A surface built mostly of strands, with acidic side chains scattered among aromatic and aliphatic ones, sets a binder a mixed chemical problem: covering the nonpolar groups is favorable, but stripping water from the neighboring carboxylates is costly. A 122-residue nanobody faced such a site on the DUF1292 domain-containing protein from Nitunavirus.

Target sequence: MRMGNKKRGLFSHLILTQYVDEVGNTHKFGTSDAIYDKDGTALDYQVDFEEGDITIEILAFNHLEDRTEEVLFTATEEDLEFFKQMVKDMEHVFTLKRLRKVSSSDTIVEDITGGEQGDE

Starting nanobody: QVQLQESGGGLVQPGGSLRLSCSASGSGYRILRMGWYRQALGKQRELVANIFGSGLLFYIDSVKGRFTISRDNAKNMVYLQMNSLKPEDTAVYFCNAKVRSRANPYEFFDYWGQGTQVTVSS

Predicted complex (target, then binder):
């Protein structure tokens, strides 16, 4: 079988898009697949290889009002360490979640709330 | 500046079909998403459909199952296939693009075409 037939590419996971400028040059950028939260809000990002930045898009679809909501955030090189730390935090939190007992999580929640909000 | 040009509008009988096209050209901006809006006489402009960079699609409920938005990324084109047209679909249809400025990466703008008339009935 084709066990050694692996594709390589730094950006092969991106959907390529382009535009043509006024002098006829083609500019290309790449867009990720979307991910979704539990409420159906989507997140994707676009890589601009010429400017050297990433635009993060957060998209919510409001079917009751027939509109889309979008929030855009452009990350640049100075933001790299922030995002590296966020990934590390995700790894640690998800590992801790797998190791925790359900009773320990319940105890932490009760301690934080203090039971003053009408819970008996 | 981004320039948008619609085509494909016209007069059609109820139950008929039309395909709208929109081309985008220009410089100084990166196109993030494209979409179609419409404005009937005496009404406010309303969204019809969006297609986002990732390929996510959104349609308003009144056109679901009848309209299909698509794009050709290599040509920077977006299309709206309109089937099973009804008199209430009569409107001027506008192409829209959400773009990011190249000069300021935190500036986002909407650009609009001039519109193409779609009339269902005669």
């Amino acid at each position: 079988m084709r066990m050694g037939n692996k594709k390589r590419g730094l950006f092969s996971h991106l959907i390529l898009t382009q535009y043509v400028d006024e002098v006829g040059n083609t500019h290309k950028f790449g867009t990720s697949d979307a991910i979704y939260d539990k409420d159906g809000t989507a997140l994707d990002y676009q890589v601009d290889f010429e400017e050297g930045d990433i635009t993060i898009e957060i998209l919510a679809f409001n079917h009751l009002e027939d509109r889309t909501e979008e929030v855009l955030f452009t990350a640049t090189e100075e933001d790299l360490e922030f995002f590296k730390q966020m990934v590390k935090d995700m790894e640690h939190v998800f590992t801790l979640k797998r190791l925790r007992k359900v009773s320990s999580s319940d105890t932490i929640v009760e301690d934080i709330t203090g039971g003053e909000q009408g819970d008996e | 500046q981004v320039q948008l040009q619609e085509s494909g509008g016209g007069l059609v009988q109820p139950g008929g079909s039309l395909r709208l096209s929109c081309s985008a050209s220009g410089s100084g901006y990166r196109i993030l998403r494209m979409g179609w809006y419409r404005q009937a006489l005496g009404k406010q402009r309303e969204l019809v459909a969006n297609i986002f960079g990732s390929g996510l699609l959104f349609y308003i409920d009144s056109v679901k199952g009848r309209f299909t938005i698509s794009r050709d990324n290599a040509k920077n084109m977006v299309y709206l296939q309109m089937n099973s047209l009804k008199p209430e679909d009569t409107a001027v249809y506008f192409c829209n693009a959400k773009v990011r400025s190249r000069a300021n990466p935190y500036e986002f703008f909407d650009y609009w075409g001039q519109g193409t008339q779609v009339t269902v009935s005669s």

All structures and binding outcomes here were computed, not measured. Numbering is sequential along each chain and follows no antibody scheme. Each candidate was made from the best design so far, the baseline, and its changes were carried forward only if it replaced that baseline.

Bearing the change of phenylalanine 58 to leucine in CDR2, the binder was predicted to bind less strongly. The ring had rested against the target's Phe61, His63, Arg67 and Thr68. The candidate could not be placed reliably on the target, so lost packing was only a plausible explanation.

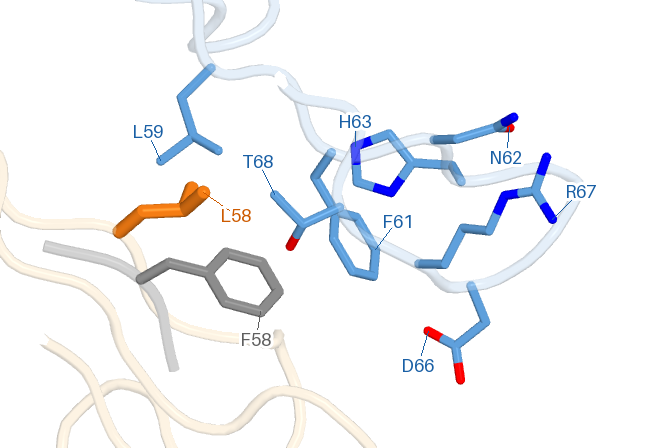
Phenylalanine 58 (gray) to leucine (orange), with target residues including Phe61, His63, Arg67 and Thr68 in blue. Only one of the repeated predictions is pictured each time, with dashes for its possible hydrogen bonds; the text counts only contacts that most of the models share.

With tyrosine 106 changed to asparagine in CDR3, the modelled association seemed to improve, and this candidate became the baseline. Both side chains lay against the target's Thr74, but the amide also hydrogen-bonded to its backbone. That bond may have outweighed the loss of a salt bridge between binder Arg30 and target Asp53.

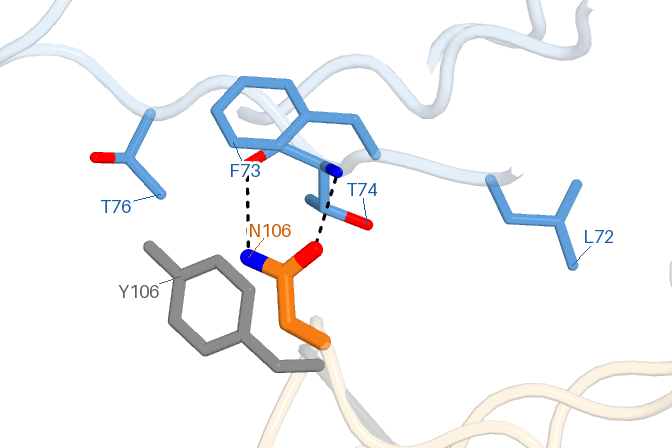
Tyrosine 106 to asparagine, near target Leu72, Phe73 and Thr74.

Given arginine 100 to lysine in CDR3, the candidate was expected to fall short of the baseline. Lysine preserved the salt bridges to the target's Asp48 and Asp53 but not arginine's hydrogen bond to Thr55. Charge alone was apparently no substitute for the broad guanidinium group, although contacts with target Arg67 and Thr68 also disappeared elsewhere.

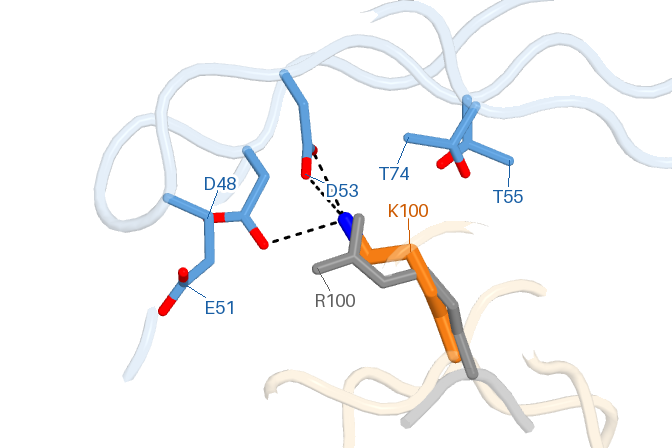
Arginine 100 to lysine, with target Asp48, Asp53 and Thr55.

Our model suggested that leucine 56 to isoleucine in CDR2 had essentially no effect on recognition. Leucine touched the target's Ala34, while isoleucine also reached Tyr36 and Phe61. The wider contact brought no evident benefit, and leucine stayed.

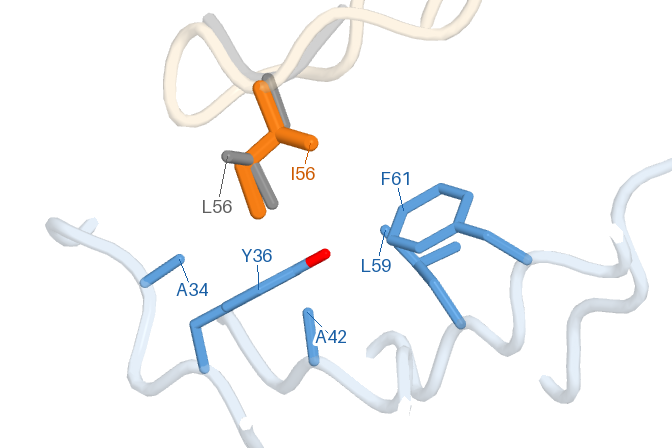
Leucine 56 to isoleucine, beside target Ala34, Tyr36 and Phe61.

After phenylalanine 52 to tyrosine in CDR2, predicted binding tentatively improved, giving a new baseline. The ring remained on the target's Leu59 and Phe61, exchanged contact with Thr68 for Glu70, and gained a hydrogen bond to that glutamate. A hydroxyl-bearing ring probably suited this border between nonpolar and acidic surface.

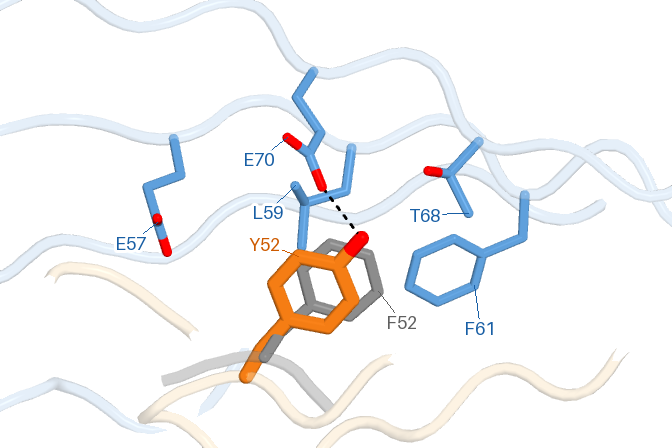
Phenylalanine 52 to tyrosine, among target Leu59, Phe61, Thr68 and Glu70.

Carrying serine 54 to alanine in CDR2, the binder was computed to bind less strongly. Serine had nestled against the target's Asp33, Ala34 and Asp44 and hydrogen-bonded to Asp44, whereas alanine only grazed Ile15 and Thr31. Binder Tyr52 also lost its bond to target Glu70, suggesting that the serine hydroxyl helped seat the loop in this pose.

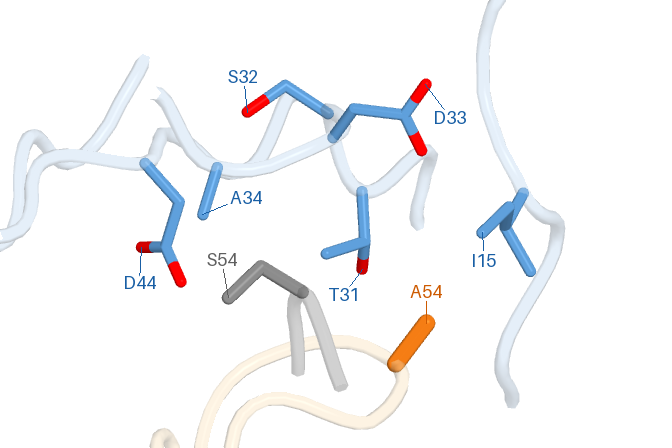
Serine 54 to alanine, with target Ile15, Thr31, Asp33, Ala34 and Asp44.

With arginine 30 changed to valine in CDR1, the modelled association seemed to hold, and the baseline stood. Valine kept contact with the target's Phe29 but gave up the salt bridge to Asp48 and the hydrogen bond to Thr55. New backbone hydrogen bonds, from binder Ser27 to target Glu22 and binder Ile31 to target Gln46, may have compensated.

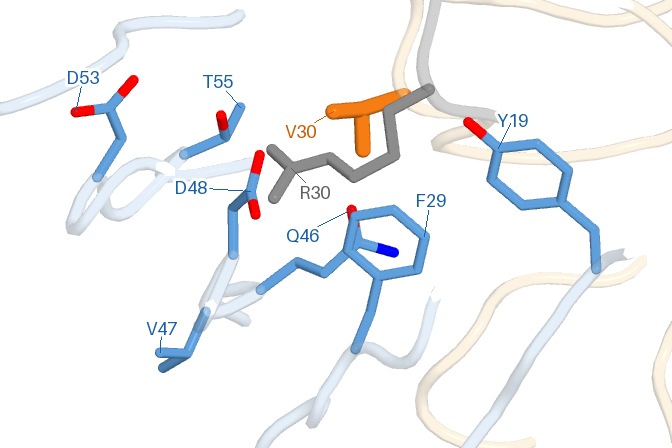
Arginine 30 to valine, near target Phe29, Asp48 and Thr55.

Given glycine 53 to leucine in CDR2, the candidate was expected to bind less well than the baseline. Glycine had scarcely met the target's Ile15, Thr31 and Gln46; leucine settled on Thr17 and Phe29 as the binder shifted. Binder Tyr52 came away from target Leu59 and Phe61, so making room for leucine probably cost more than it returned.

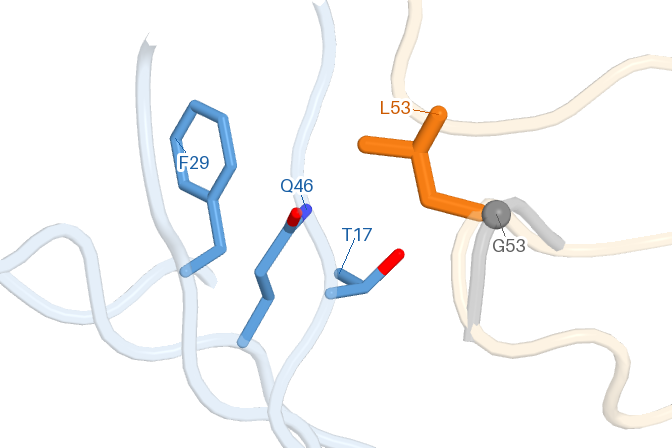
Glycine 53 to leucine, with the old binder overlaid on the new pose beside target Thr17, Phe29 and Gln46.

Our model suggested that glycine 53 to alanine hindered recognition. The added methyl group merely brushed the target's Gln46, while contacts with target Tyr19, Phe61 and Leu72 were lost elsewhere. Even a small side chain seemed to disturb this arrangement without supplying useful packing.

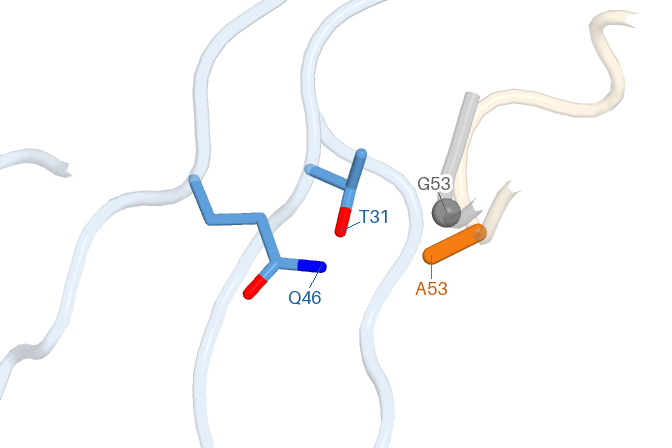
Glycine 53 to alanine, with target Thr31 and Gln46.

After arginine 30 to lysine, predicted binding was tentatively reduced. Lysine still lay against the target's Phe29 and Asp48 but formed neither the Asp48 salt bridge nor the Thr55 hydrogen bond. Valine had lost the same bonds without penalty, so their absence alone did not explain the result.

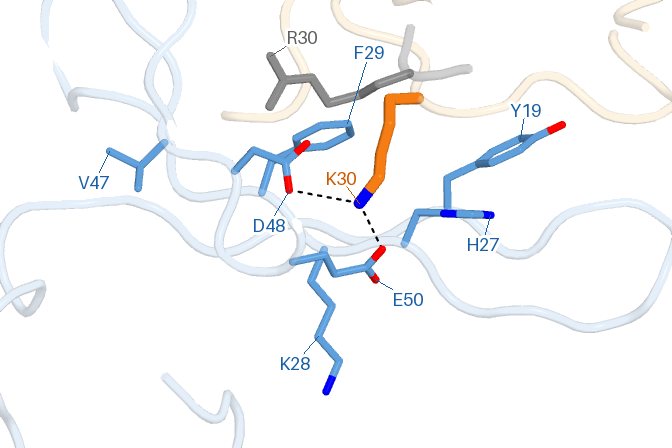
Arginine 30 to lysine, near target Phe29, Asp48 and Glu50.

Bearing phenylalanine 58 to leucine, now alongside Tyr52 and Asn106, the binder was predicted to bind less strongly. The ring had spanned the target's Phe61, His63, Asp66, Arg67 and Thr68, of which leucine reached only Thr68. The smaller hydrocarbon apparently surrendered that coverage and offered no polar interaction in exchange.

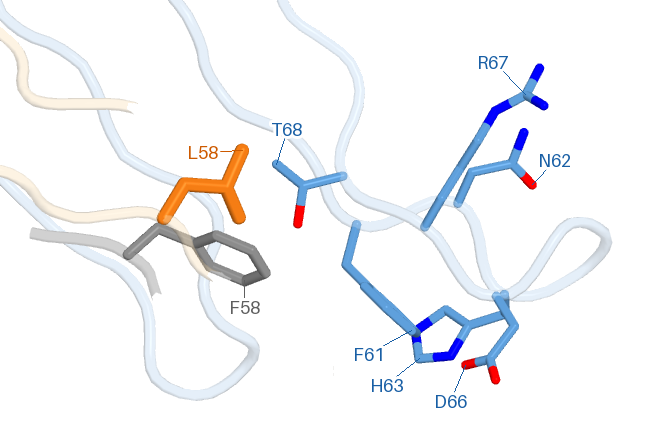
Phenylalanine 58 to leucine, beside target Phe61, His63, Asp66, Arg67 and Thr68.

The next candidate combined glycine 53 to leucine and phenylalanine 58 to aspartate in CDR2 with arginine 102 to lysine in CDR3. With these changes, the modelled association seemed to improve, and all three entered the baseline. The binder moved into a different pose, where the formerly near-empty position 53 pressed leucine against the target's Tyr45, Gln46 and Glu57 and made a backbone hydrogen bond to Glu57.

Binder Asp58 traded broad aromatic packing for a hydrogen bond to target Thr68, and Lys102 kept the salt bridge to target Glu51 but not to Glu50. Binder Ser54 added a backbone hydrogen bond to target Asp44. This comparison could not divide the credit among the changes.

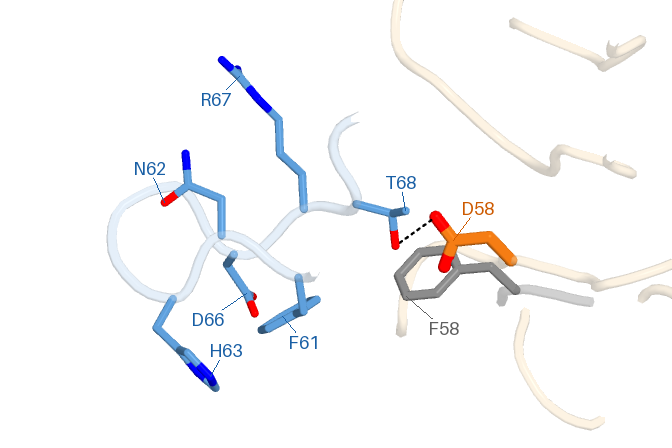
Phenylalanine 58 to aspartate, with target Phe61, His63, Asp66, Arg67 and Thr68.

Given leucine 53 back to glycine, the candidate was expected to fall far short of the baseline. Packing against the target's Tyr45, Gln46 and Glu57 gave way to glancing contact, and the backbone bond to Glu57 vanished. Leucine therefore mattered greatly here despite having been unfavorable alone, which suggested that its fit depended on one or both accompanying changes.

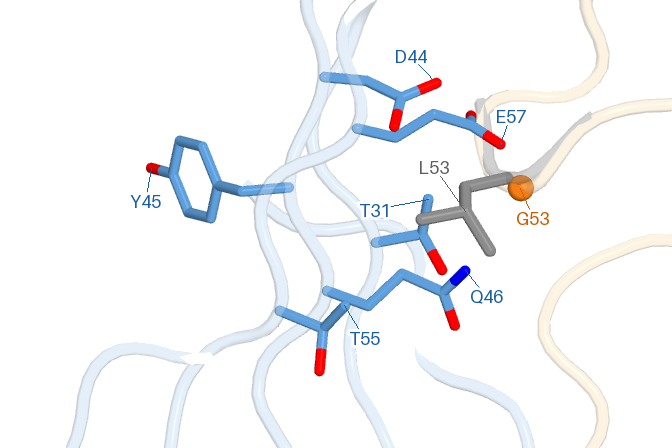
Leucine 53 to glycine, near target Tyr45, Gln46 and Glu57.

Our model suggested that arginine 33 to leucine in CDR1 severely hindered recognition. Leucine still touched the target's Glu70 but could not replace the salt bridge, probably leaving a partly covered carboxylate without its countercharge. Neighboring binder Leu32 also lost its hold on target Thr55 and Leu72.

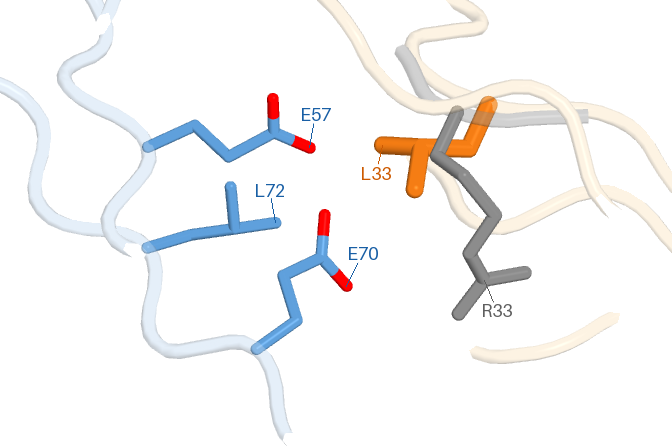
Arginine 33 to leucine, among target Glu57, Glu70 and Leu72.

After phenylalanine 108 to serine in CDR3, predicted binding appeared greatly reduced. The ring had covered the target's Leu72 and Phe73, while the small, polar serine hardly reached Leu72. Lost hydrophobic burial was the likely cause, and new bonds from binder Arg30 to target Asp53 and Thr55 did not make up for it.

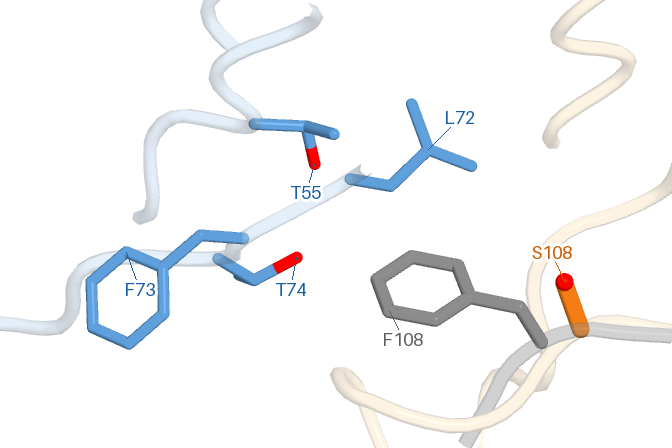
Phenylalanine 108 to serine, beside target Leu72 and Phe73.

Carrying arginine 100 to tyrosine, the binder was computed to bind far less strongly. Tyrosine hydrogen-bonded to the target's Asp48 and Asp53, but the salt bridge to Asp53 was gone. Together with the lysine result, this suggested that the acidic patch favored both arginine's charge and its hydrogen-bonding geometry.

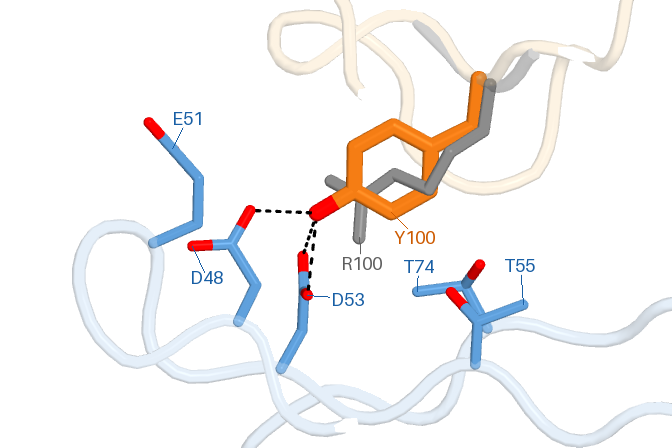
Arginine 100 to tyrosine, with target Asp48, Asp53 and Thr55.

With arginine 30 to valine, serine 54 to alanine and leucine 56 to isoleucine together, the modelled association seemed to hold, and the baseline was retained. Binder Val30 touched target Asp48 but lost the salt bridges to Asp48, Glu50 and Glu51, while Ile56 added target Leu59 to Ala34 and Tyr36. Binder Ala54 lacked the side-chain bond to target Asp44 yet kept its packing and backbone bond. That may be why alanine was tolerated here, though the other changes could have offset a cost.

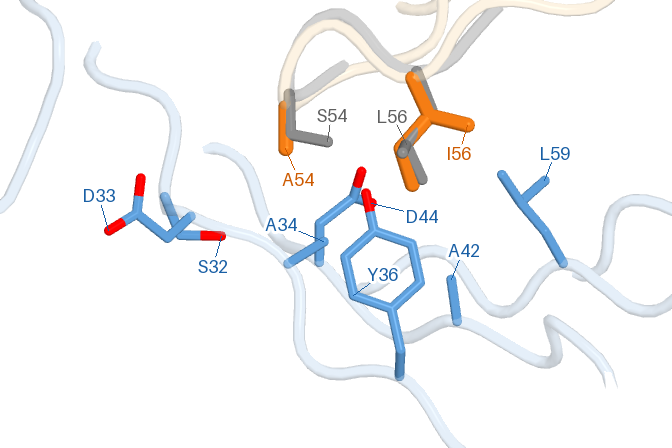
Serine 54 to alanine and leucine 56 to isoleucine, near target Asp33, Ala34, Tyr36, Asp44 and Leu59.

The best design carried phenylalanine 52 to tyrosine, glycine 53 to leucine, phenylalanine 58 to aspartate, arginine 102 to lysine and tyrosine 106 to asparagine. It was predicted to bind far better than the starting nanobody, with moderate confidence in the modelled interface.

Final nanobody: QVQLQESGGGLVQPGGSLRLSCSASGSGYRILRMGWYRQALGKQRELVANIYLSGLLDYIDSVKGRFTISRDNAKNMVYLQMNSLKPEDTAVYFCNAKVRSKANPNEFFDYWGQGTQVTVSS

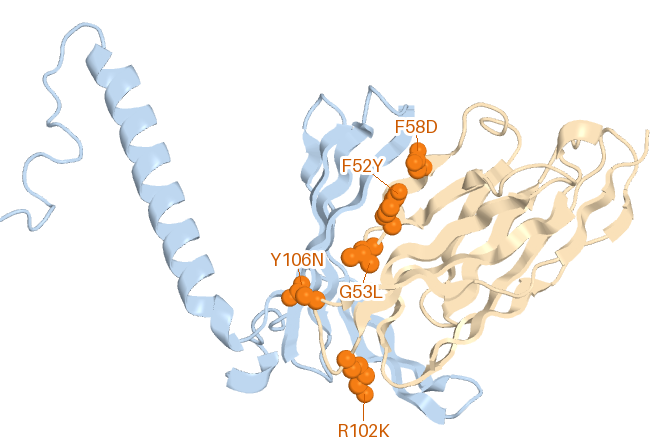
The final complex, with the target pale blue, the binder pale orange and the side chains that differ from the start as orange spheres.

The predictions favored a binder that paired specific charges with well-placed nonpolar packing. They called for arginine at position 33 against target Glu70, arginine at 100 against target Asp53, and a large hydrophobic side chain at 108 over target Leu72 and Phe73. Leucine at 53 was also central, fitting against target Tyr45, Gln46 and Glu57, but it helped only in the design bearing Asp58 and Lys102. Asparagine at 106, bonded to the backbone of target Thr74, was preferred, as was tyrosine at 52, although its bond to target Glu70 did not persist in the final pose.

The predictions argued against lysine or tyrosine at binder position 100, leucine at 33 or 58, serine at 108, lysine at 30, and alanine as a lone change at 53 or 54. They tolerated valine at 30 and isoleucine at 56, so even on this acidic surface some salt bridges were dispensable, and extra contact did not always mean stronger predicted binding.